# Side-chain substitutions in a minibinder for a streptococcal VTC domain protein

A site that mixes β-strand backbone, hydrophobic side chains and clustered carboxylates makes competing chemical demands. A binder must cover the nonpolar surface while replacing the hydrogen bonds that polar groups lose when water leaves. Here the site belongs to a VTC domain protein from Streptococcus, and its partner is a 78-residue minibinder.

Target sequence: MKPLETSFERIETKYMVSKTDLQDLIEDLKDYLVEDDYPTSTISNIYFDTEDFQLIQDSLQDQHKKEKIRMRTYLAQPNADSPVFLEIKSKDEAGVGHKHRVLSQSDTITQLITKGWGGNLIKDSFLVAEVQKLRQRYSEALKPRIYISYDRFSLKEKKKIQGFPYQKIRVTLDQNLIYRDKQVCLFADKKACLS

Starting binder sequence: SSEDYDYTISITSPALDVLRGARVIRPVLRVEKPDNGDRTYTFSVVYEDPEGEIKELALVVTFIRGERGLSISLRELN

None of these binders has been made or assayed; all structures and binding effects are computed.

In the starting model, the binder's first strand forms backbone hydrogen bonds with two target strands, T13 to V17 and R170 to D174. A short binder helix lies against target I11, and later strands reach the target helix bearing D21, D24 and D28. Substitutions always refer to the binder.

## 1. I11H, L70A, I72V

With I11H, L70A and I72V, the variant is about level with the starting design by the score and is not kept. Histidine preserves the first strand's backbone bond to target T13 and adds contact with target Y15. In the fifth strand, alanine nearly loses target Y32, while valine still reaches target F164. Gains and losses may offset each other.

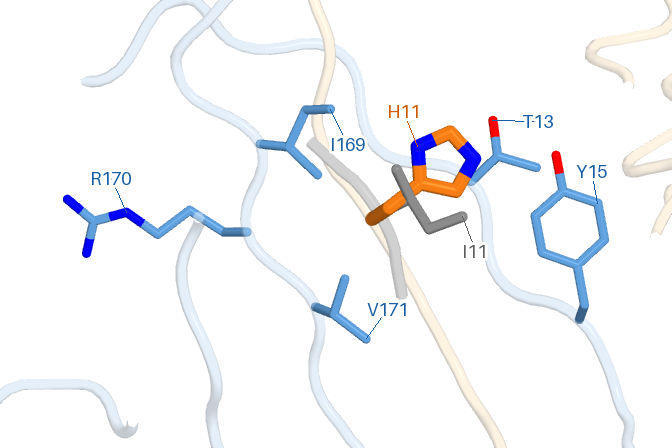
I11H near target T13, Y15 and I169, with the old side chain gray, the new one orange and target residues blue. Only one of the repeated predictions is pictured each time, with dashes for its possible hydrogen bonds; a bond that most other predictions lack is treated as absent in the text.

## 2. R39E

R39E, in the third strand, is predicted to bind worse, so the starting design stands. Arginine lies against target D24 and forms a salt bridge with target D28. Glutamate instead brings a negative charge close to D28, and exchanging attraction for repulsion probably accounts for the decline.

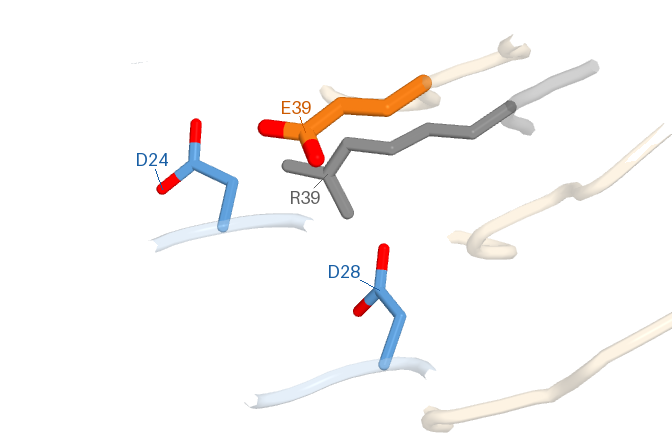
R39E beside target D24 and D28.

## 3. Y7A

The calculation favors Y7A, which becomes the best design so far. In the first strand, tyrosine contacts target V17, K19, L22 and Q175. Alanine keeps the backbone bond to V17 and sits against target L22 and L173. Elsewhere, binder I11 gains target Y15 and binder I72 gains target Y32. Removing the bulky ring may let the strand settle more comfortably.

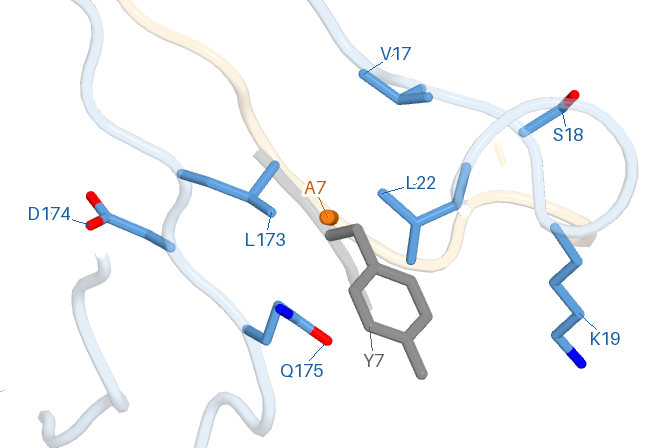
Y7A among target V17, K19, L22, L173 and Q175.

## 4. T8I, T12Q, Y41W, G69S

Adding T8I, T12Q, Y41W and G69S gives a variant that is superior by the score, and all four are carried forward. Both first-strand positions retain their backbone bonds. Isoleucine adds contact with target K14 and M16, whose long side chains offer nonpolar surface, and glutamine reaches far enough to hydrogen bond with target E12.

In the third strand, tryptophan gives up tyrosine's bond to the backbone of target L25, but still bonds to target D28 and extends over target D21 and D24. Serine, in the fifth strand, adds a backbone hydrogen bond to target Y32. Any of these could help, and their effects cannot be separated.

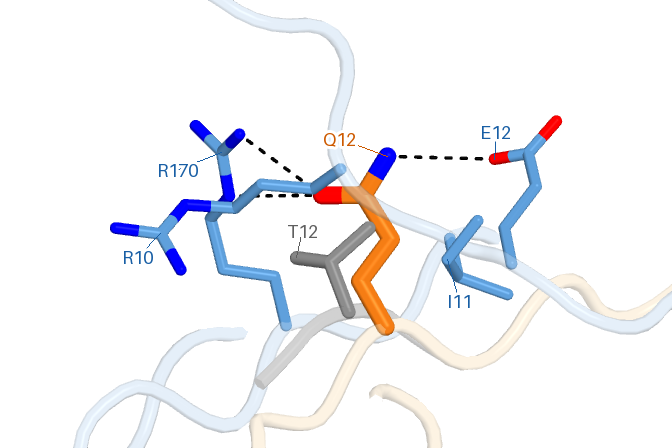
T12Q with target R10, I11, E12 and R170.

## 5. D6L, S10G, P27T

Predicted binding is essentially unchanged by D6L, S10G and P27T, which are set aside. In the first strand, leucine only grazes the target, whereas aspartate rests against target M16, V17 and S18. Glycine maintains backbone pairing with target T172, an interaction that needs no side chain. Threonine, in the second strand, adds a hydrogen bond to the backbone of target K14.

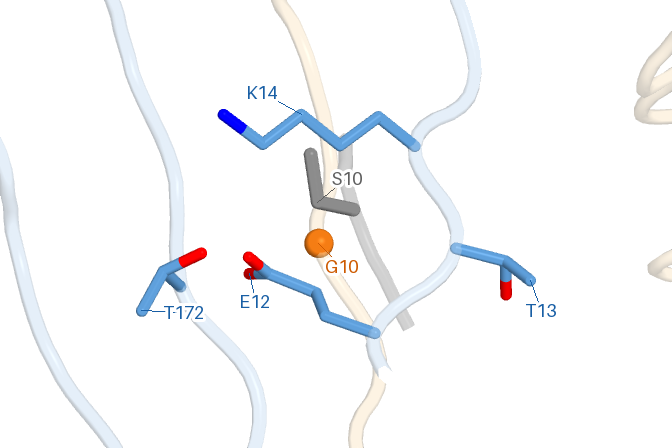
S10G near target E12, T13, K14 and T172.

## 6. P27T

P27T alone is neither favored nor disfavored by the calculation, and proline stays. Both residues contact target Y15, and threonine again bonds to the backbone of target K14. Meanwhile, binder S44 loses a backbone hydrogen bond to target Y15. A new polar contact may do little more than repay the cost of shedding water.

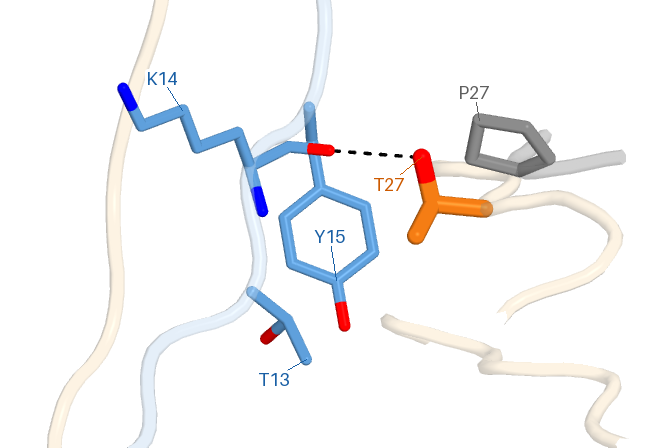
P27T alongside target T13, K14 and Y15.

## 7. D6S, I11Y, L16N

The variant bearing D6S, I11Y and L16N is far inferior by the score and is dropped. The binder shifts on the target. Serine makes only glancing contacts, and tyrosine meets target I169 but lacks isoleucine's backbone bond to target T13. In the helix, leucine's contacts with target I11, E12 and T13 give way to an asparagine hydrogen bond with target E9. Disturbed strand pairing and lost helix packing are both plausible causes.

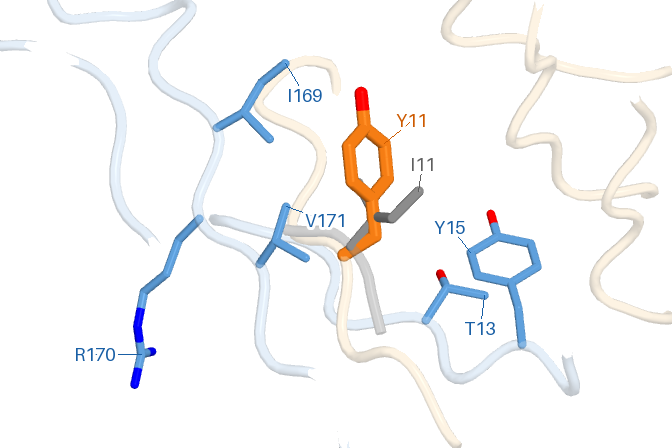
I11Y with target T13, Y15, I169 and V171.

## 8. Y5D, K33I, V61I

Together, Y5D, K33I and V61I are disfavored by the calculation and are not retained. Aspartate, in the N-terminal loop, trades tyrosine's hydrogen bonds with target N176 for contact with target K19. Isoleucine at loop position 33 removes salt bridges to target D21 and D24, while isoleucine in the fourth strand keeps target L29 but loses target D28. Poorer charge matching would echo R39E, although K33I is not isolated here.

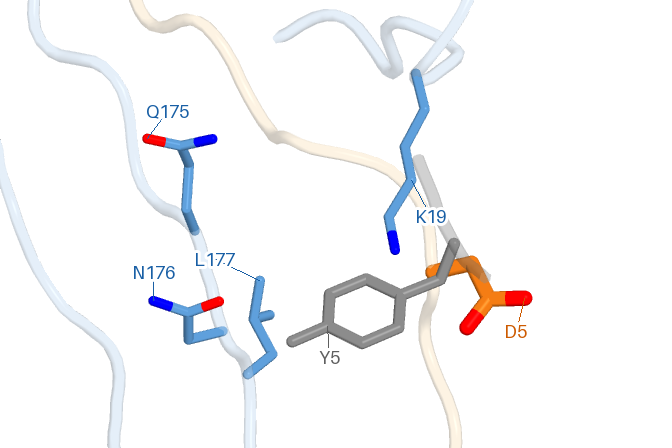
Y5D near target K19, Q175, N176 and L177.

## 9. S13K, V28I, I72V

Much worse binding is predicted for S13K, V28I and I72V, leaving the best design so far unchanged. Lysine, just after the first strand, gains a backbone bond to target I11, while nearby binder L16 loses target E12. Position 28 remains marginal to the interface, and valine at position 72 no longer reaches target Y166. These contacts do not readily explain so large a decline.

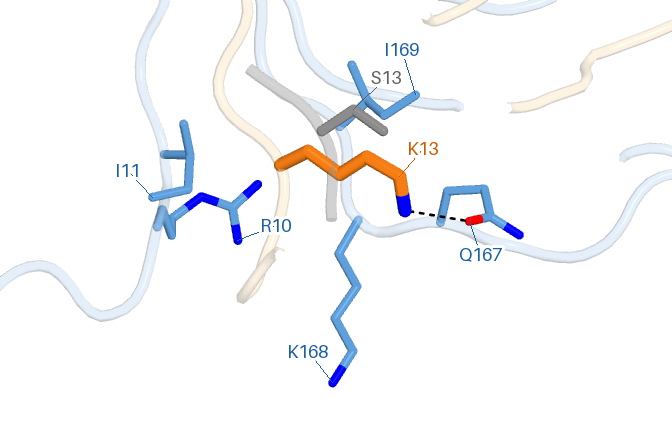
S13K with target R10, I11, K168 and I169.

## 10. I9F, L16E, W41N, F63T

The calculation strongly disfavors I9F, L16E, W41N and F63T as a set, and none is kept. Phenylalanine preserves the first strand's backbone bond but exchanges packing against target Y15 and L173 for target L25 and L29. Glutamate loses leucine's hold on target I11, E12 and T13. Asparagine and the fourth-strand threonine both hydrogen bond to target D28, yet asparagine covers much less of the target helix than tryptophan. The polar bonds apparently fail to make up for the lost packing.

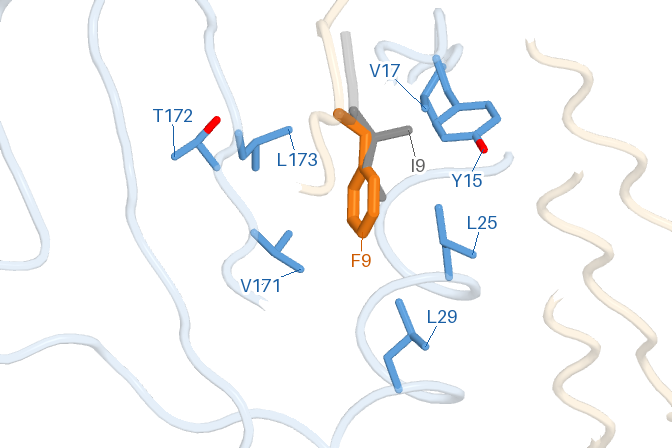
I9F among target Y15, V17, L25, L29, V171 and L173.

## 11. I8P, Q12K, D17S, S71N

Combining I8P, Q12K, D17S and S71N yields a variant far inferior by the score, which is discarded. Proline retains a backbone bond with target D174 but loses target K14; lacking an amide hydrogen, it generally suits a paired strand poorly. Lysine loses glutamine's hydrogen bond to target E12 and forms no salt bridge in return. Neither serine in the helix nor asparagine in the fifth strand holds a target contact, so the first-strand substitutions seem the likelier cause.

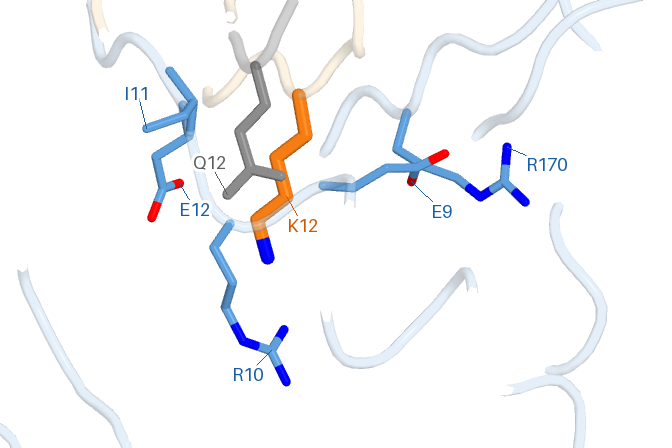
Q12K beside target E9, R10, E12 and R170.

## 12. Y5E, R20I, L74V

With Y5E, R20I and L74V, the binder is predicted to bind better and becomes the best design so far. Glutamate replaces tyrosine's bonds to target N176 with backbone pairing to target K19. In the loop after the helix, isoleucine keeps contact with target I11 and adds target G95, plausibly matching this nonpolar spot better than arginine. Position 74, in the fifth strand, has no persistent target contact before or after. No single substitution can be credited.

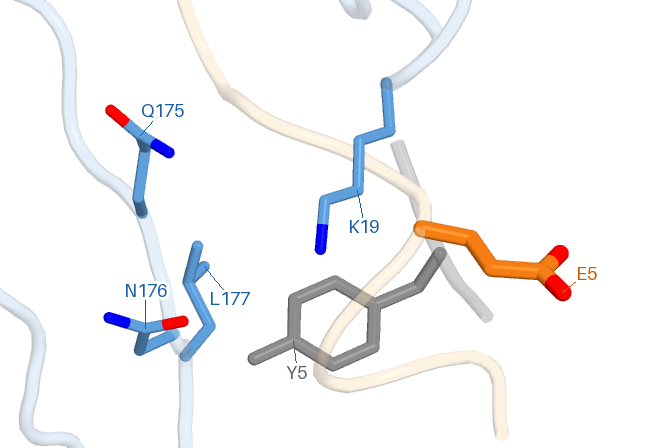
Y5E with target K19, Q175, N176 and L177.

## 13. L16V

L16V is heavily disfavored by the calculation, so leucine remains. From the binder helix, leucine spans target I11, E12 and T13, whereas valine only brushes target I11. Valine is shorter, and its β-branching is less suited to a helix. Together with the asparagine and glutamate variants, this suggests that the position needs both nonpolar character and leucine's reach.

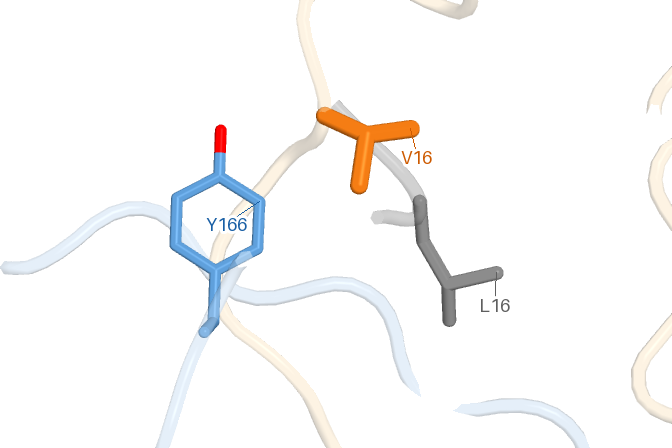
L16V with target Y166, the old binder superimposed on the new pose.

## 14. E5R, A7L, R68G

A variant carrying E5R, A7L and R68G is predicted to bind much worse and is not adopted. Arginine at position 5 bonds to target Q175 but loses backbone pairing with target K19. Leucine touches target V17 and L22 but loses the backbone bond to V17. In the fifth strand, glycine retains only a backbone bond to target Y32, giving up arginine's broad packing and its salt bridges with target E27 and D28. Both frayed pairing and lost charge attraction may contribute.

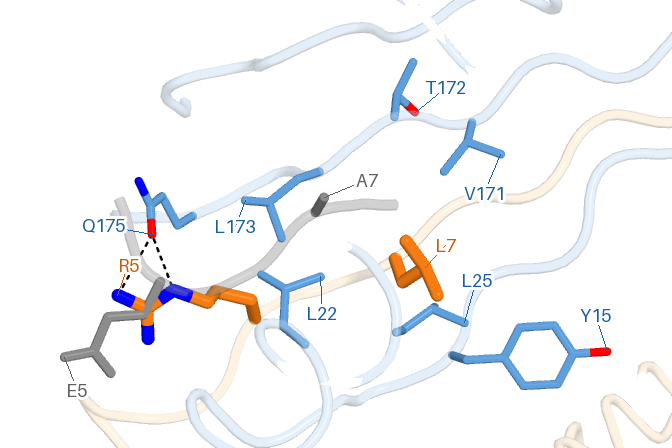
A7L and E5R with target L22, L173 and Q175, the old binder superimposed on the new pose.

## 15. A22D

By the score, A22D is far inferior, and alanine is retained. This loop alanine makes only faint contact with target Q63. The aspartate variant cannot be placed reliably on the target, so its contacts offer no explanation.

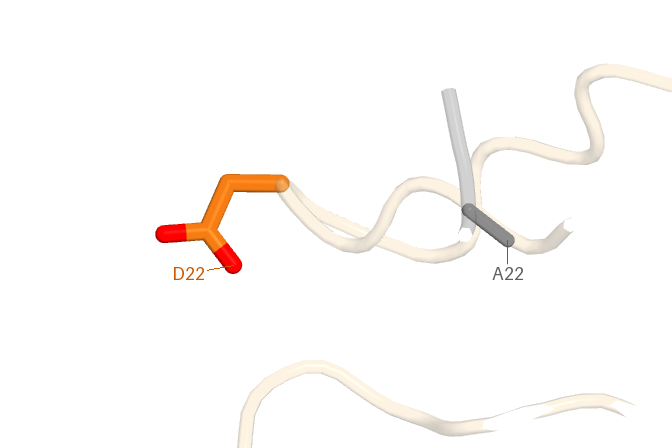
A22D, with the variant superimposed on the earlier design's pose and no target residue near enough to draw.

## The final design and what the target favors

The best design overall is variant 12, which is predicted to bind far better than the start and has a confidently modelled interface. It carries Y5E, Y7A, T8I, T12Q, R20I, Y41W, G69S and L74V.

Final binder sequence: SSEDEDAIISIQSPALDVLIGARVIRPVLRVEKPDNGDRTWTFSVVYEDPEGEIKELALVVTFIRGERSLSISVRELN

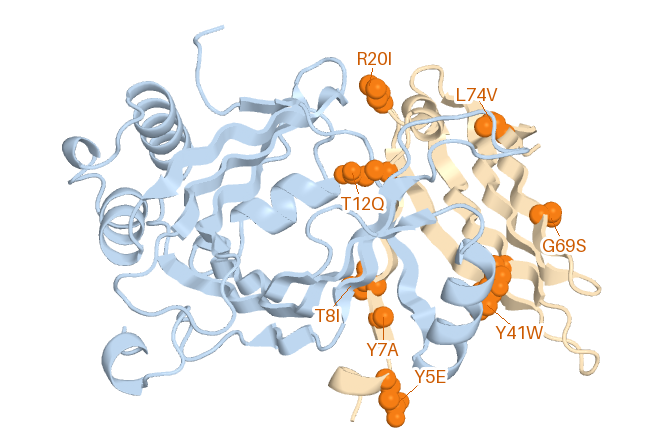
The final complex, with the target pale blue, the binder pale orange and side chains that differ from the start as orange spheres.

The predictions favor a first strand that stays paired with both target strands. Along it, they prefer alanine to tyrosine at binder position 7, the only gain traced to a single substitution. The favored design also places binder I8 over target K14 and M16, binder I9 against target Y15, V17, V171 and L173, and the neutral amide of binder Q12 beside target E12.

Around target I11, the calculation favors nonpolar cover, most clearly leucine at binder position 16, accompanied by binder L19 and I20. Along the acidic target helix, it favors a design with a broad aromatic ring at binder position 41 and positive charges at 33, 39 and 68, though only position 39 is examined alone.

The predictions argue against a negative charge facing target D28 and a shorter side chain at binder position 16. They also disfavor aspartate at binder position 22, for unclear reasons. Less directly, the combined variants caution against polar residues at position 16, removal of the salt bridges, and proline or added aromatic bulk within the first strand. An extra hydrogen bond does not by itself ensure better predicted binding.